Editing a two-helix minibinder against a stress-response barrel protein

The starting design is an 86-residue minibinder with two helices, both of which rest against its target, a stress-response A/B barrel domain-containing protein from Verrucomicrobiae. Every structure described here is a computational estimate, as is every gain, loss or tie.

Target sequence: MIHYIAFYTLKDGVTSENIEEMIRMSRSRLLKINEAHNVRSGRTIQEKSEFPFFVSADFESMDKLAIFREDPQNLKFEREVIQPHTKDCKEYLFETEPGKDIKYS

Starting design: SLEAEFRAFARDERDYYQERIDAAEDSIAKIKAEAEEAGGSASEAERASFERRIRVRQEKIEDKRRQLEERLREKRAEFERLEAAQ

On the binder's first helix, Tyr16 lies against target Lys32 and hydrogen bonds to its backbone, while Glu19 and Ala23 rest on target Pro72. Glu19 also forms a salt bridge with target Lys76, Arg20 forms one with target Asp71, and Ser27 hydrogen bonds to target Glu70.

On the second helix, Arg52, Arg57 and Lys60 pair with the target's Asp63, Glu70 and Asp71, respectively. Binder Val56, Arg57 and Lys60 gather around target Ile67, and binder Lys64 hydrogen bonds to target Asn34. Each new design is made from, and compared with, the best so far, called the incumbent.

What does R57K do on the second helix? It comes out behind in the prediction. Binder Arg57 lies along target Ile67 and pairs with Glu70, whereas the lysine design cannot be placed on the target with confidence. The charge is unchanged, so arginine's reach or its broad guanidinium group probably matters.

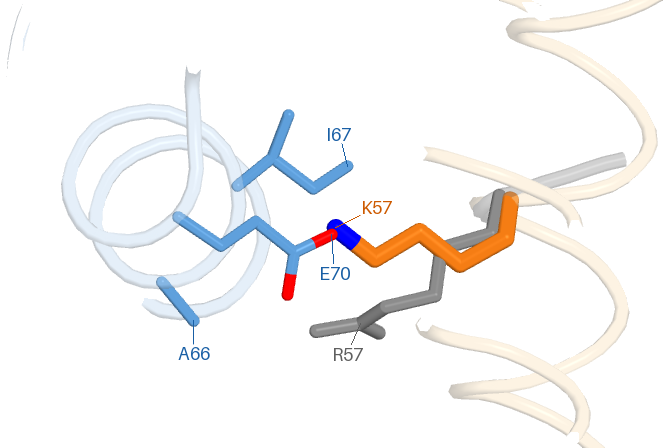
R57K laid onto the earlier pose near target Ala66, Ile67 and Glu70, with the old side chain gray, the new one orange and target residues blue. Here and below, any dashes link polar atoms that lie close in one sampled model; some don't hold up in repeat predictions, and the text doesn't count them.

How about R52L, a little earlier on that helix? This edit is expected to hurt. Leucine cannot replace the salt bridge from binder Arg52 to target Asp63, and no reliable pose emerges. The charge pair may help anchor this end of the interface.

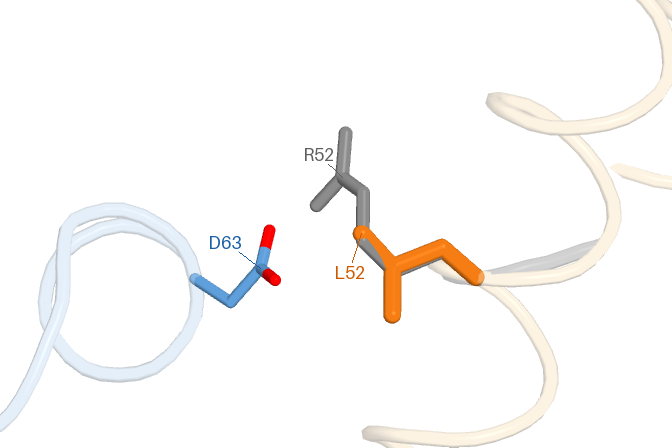
R52L laid onto the earlier pose beside target Asp63.

What happens with K60A? The predicted effect is large and positive, and this design becomes the incumbent. Binder Lys60 lay against target Ile67 and paired with Asp71; alanine only grazes Ile67 and Glu35. Meanwhile, binder Lys64 gains a salt bridge to target Glu35. The long lysine may have crowded the site or competed with binder Arg20 for Asp71, so a salt bridge on paper need not be a net benefit.

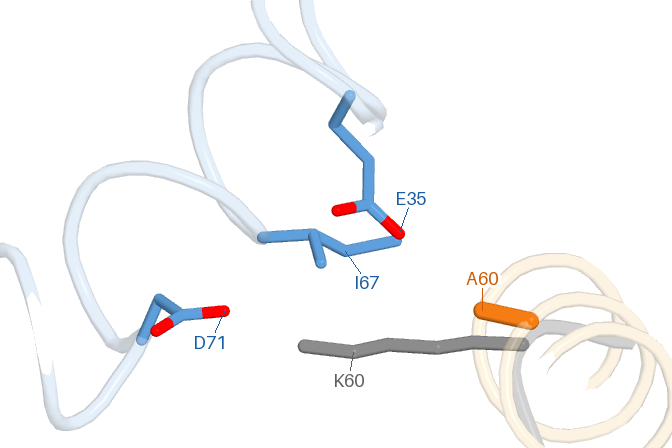
K60A with target Glu35, Ile67 and Asp71.

How does S27A fare on the first helix? It is computed to be unfavorable. Binder Ser27 hydrogen bonds to target Glu70, while alanine, lacking the hydroxyl, only brushes it. Losing that bond is a plausible cost in this design.

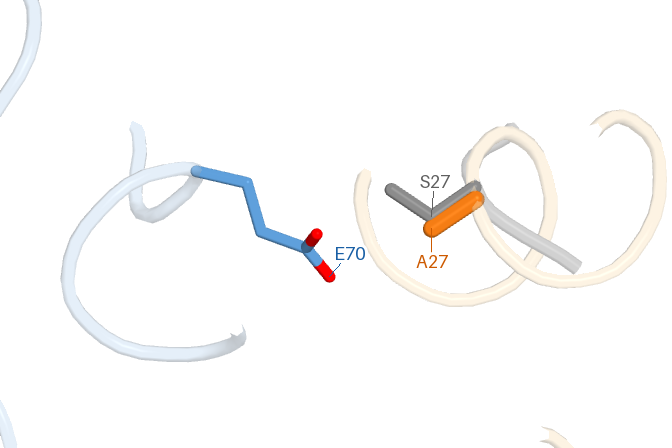
S27A beside target Glu70.

What if R52Y, V56N and R57H arrive together? The design falls far behind in the prediction. Binder Arg52 and Arg57 paired with target Asp63 and Glu70, and Val56 sat on Asp63 and Ile67; now there is no trustworthy pose. Removing both charges and putting a polar amide by Ile67 seems a poor match, though the blame cannot be divided.

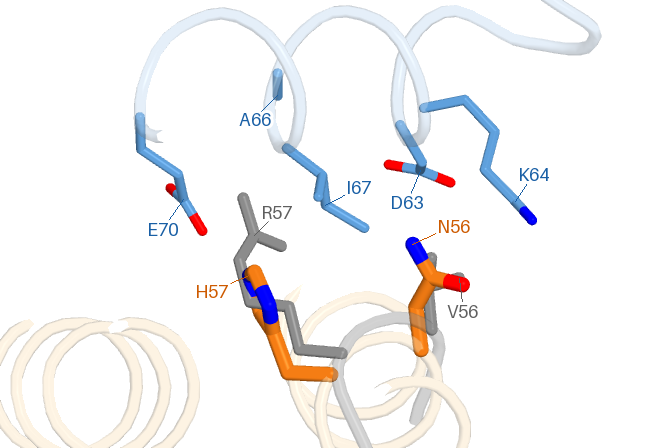
V56N and R57H laid onto the earlier pose near target Asp63, Lys64, Ala66, Ile67 and Glu70.

What comes of F79V, toward the end of the second helix? The predicted effect is negative. Neither side chain makes steady contact with the target, so the interface offers no explanation. The smaller valine, which is also less suited to helices, might weaken the binder's own fold.

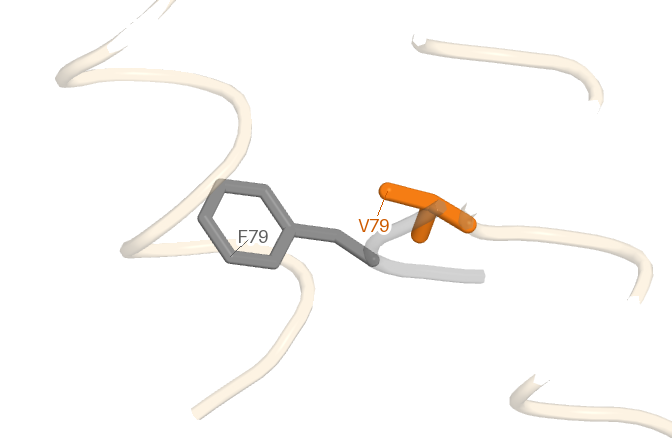
F79V, with no target residue close enough to draw.

Does K30R change anything? The prediction is essentially level, and the incumbent stays. Binder position 30, on the first helix, keeps its charge and has no lasting target contact with either residue.

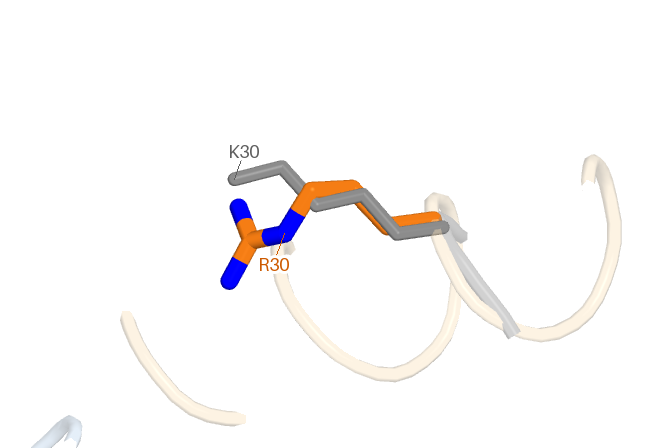
K30R, with no target residue close enough to draw.

And Y17L, E34Q and D63E in one design, the first two on the first helix and the third on the second? It comes out far ahead in the prediction, and all three edits carry forward. None of these binder positions steadily touches the target, before or after. Elsewhere, binder Tyr16 gains a hydrogen bond to target Asp71 and settles against Asp71 and Pro72. Binder Ala23 eases off Pro72, and binder Lys64 loses its bridge to target Glu35. The edits may alter how the helices sit, but no single one can be credited.

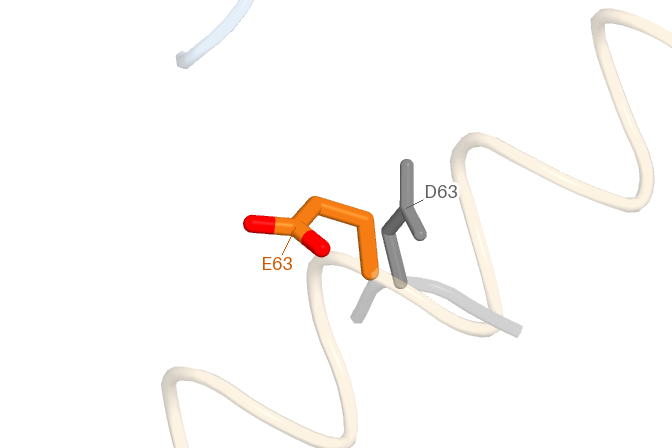
The binder's D63E edit, with no target residue close enough to draw.

Where do E19Y, R20E and R53Y lead? Together they are expected to hurt badly. In the incumbent, binder Glu19 pairs with target Lys76, Arg20 pairs with target Glu35 and Asp71, and both rest on Pro72. Binder Arg53 only skims target Asp63. The new design has no dependable pose. Placing glutamate opposite acidic residues is a likely problem, but either tyrosine could contribute.

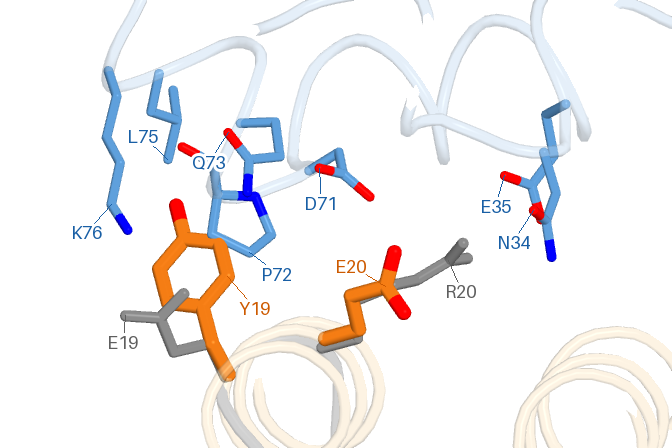
R20E and E19Y laid onto the earlier pose near target Asn34, Glu35, Asp71, Pro72, Gln73, Leu75 and Lys76.

What about Y16Q, R20K and A24R, all on the first helix? The combination is computed to be strongly unfavorable, and the binder adopts a different pose. Binder Tyr16 nestled among target Lys32, Asp71, Pro72 and Gln73, but glutamine holds no steady contact. Binder Lys20 pairs with target Asp63 instead of Glu35 and Asp71. Where binder Ala24 grazed target Glu70, arginine pairs with it and lies on Ile67. These new salt bridges apparently cannot make up for the lost arrangement.

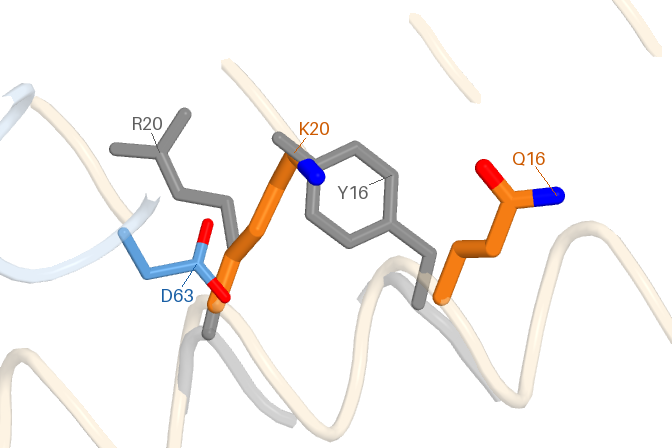
Y16Q and R20K near target Asp63, with the old binder laid onto the new pose.

How does a design with E19Q, A23F and K64T compare? It comes out behind in the prediction. Binder Gln19 stays on target Pro72 but gives up the salt bridge to Lys76. Binder Phe23 rests on target Pro72 and Leu75, where alanine just brushed Glu70 and Pro72. At binder position 64, threonine loses lysine's faint contact with target Lys32 and Asn34. The lost charge pair may outweigh the added nonpolar contact, although the edits are not separated.

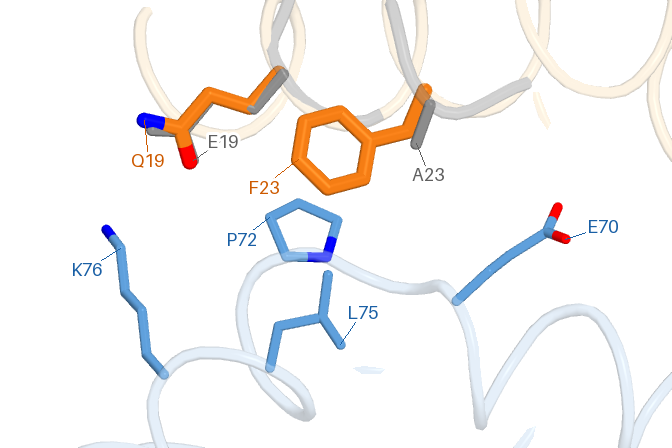
E19Q and A23F with target Glu70, Pro72, Leu75 and Lys76.

What is the effect of R20L, S27N and A60I? It is negative in the prediction. Binder Leu20 keeps contact with target Pro72 but cannot pair with Glu35 or Asp71. Binder Asn27 retains the hydrogen bond to target Glu70 and leans against it, while Ile60 sits more fully on target Ile67 than alanine did. Binder Lys64 regains its bridge to target Glu35, and Tyr16 leaves target Lys32. Losing arginine's charge is a reasonable suspect, as is renewed bulk at position 60.

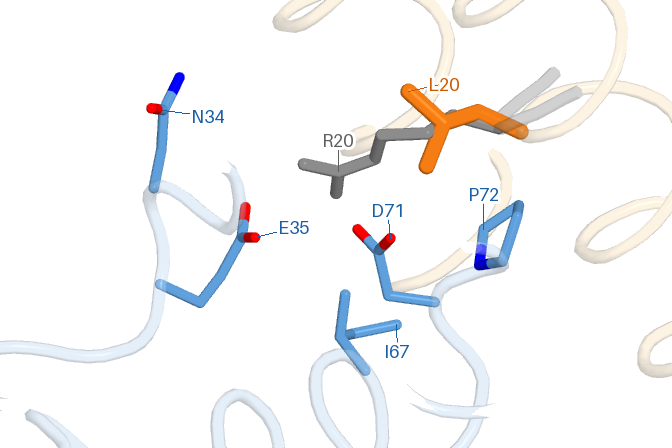
R20L with target Asn34, Glu35, Ile67, Asp71 and Pro72.

What does K30R do in the current incumbent? Again the computed effect is neutral, and the edit is not kept. Neither residue at this binder position engages the target steadily.

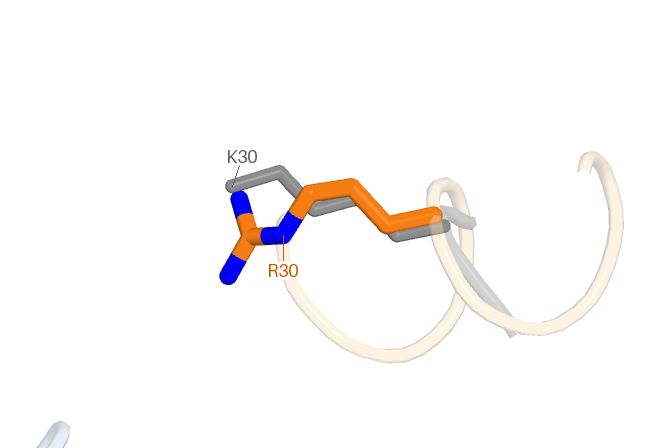
K30R, with no target residue near enough to show.

How does R53W work out on the second helix? The predicted effect is large and negative. Binder Arg53 hardly meets target Asp63, yet with tryptophan the complex cannot be modelled confidently. So light a contact explains little; the bulky ring may fit poorly, or the positive charge may matter near this acidic surface.

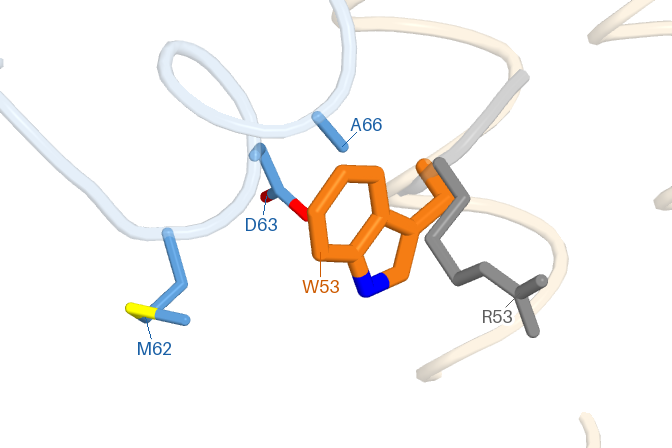
R53W laid onto the earlier pose near target Met62, Asp63 and Ala66.

What about S27A in this background? This time it is computed to make little difference, and binder Ser27 stays. The hydrogen bond to target Glu70 again gives way to a glancing contact. The contacts do not explain the differing outcomes, but the bond's value seems to depend on the rest of the design.

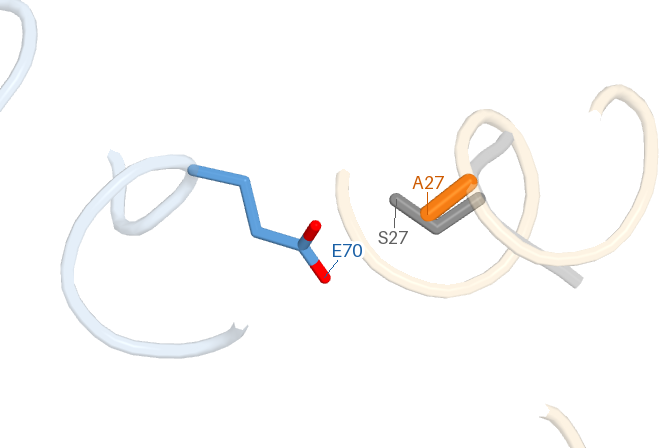
S27A next to target Glu70.

And R53K? It ties with the incumbent in the prediction and is not adopted. Lysine, like arginine, only skims target Asp63. Given the earlier tryptophan and tyrosine designs, binder position 53 appears to suit a flexible, positive side chain better than an aromatic ring.

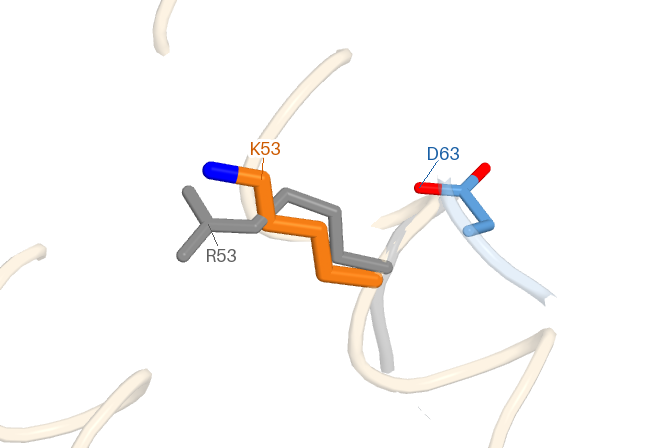
R53K beside target Asp63.

The best design overall carries K60A, Y17L, E34Q and D63E. It comes out far ahead of the start in the prediction, with a confidently modelled interface that also includes a hydrogen bond from binder Gln67 to target Asn34.

Final design: SLEAEFRAFARDERDYLQERIDAAEDSIAKIKAQAEEAGGSASEAERASFERRIRVRQEAIEEKRRQLEERLREKRAEFERLEAAQ

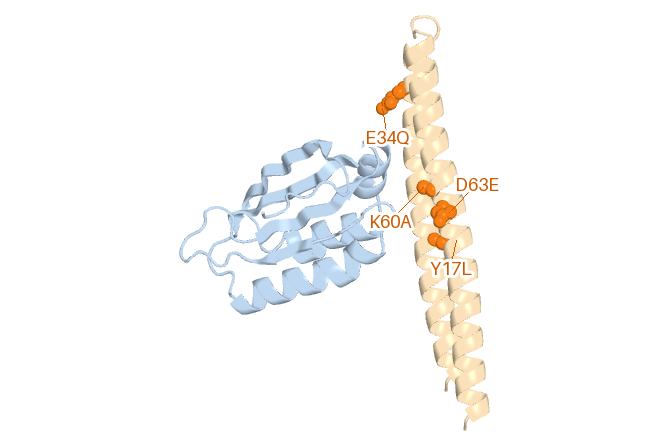
The final complex, with the target pale blue, the binder pale orange and side chains that differ from the start as orange spheres.

For this target, the predictions favor arginines facing its acidic residues: binder Arg52 at Asp63, Arg57 at Glu70, and Arg20 at Glu35 and Asp71. Single edits support the first two, while Arg20 is changed only alongside other residues. With the same caveat, they favor binder Tyr16 against target Lys32 and Asp71 through Gln73, an acidic Glu19 opposite target Lys76, and nonpolar Val56 on target Ile67. Binder position 60 does well with a small alanine, position 53 accepts arginine or lysine, and the hydroxyl of Ser27 helps in only one of the backgrounds tried.

The predictions argue against lysine at binder positions 57 and 60, tryptophan at 53, and combinations that trade the arginines' charge pairs for nonpolar contact. They also favor attention beyond the interface, since shrinking binder Phe79 is expected to hurt and one large computed gain comes from edits that make no steady contact with the target.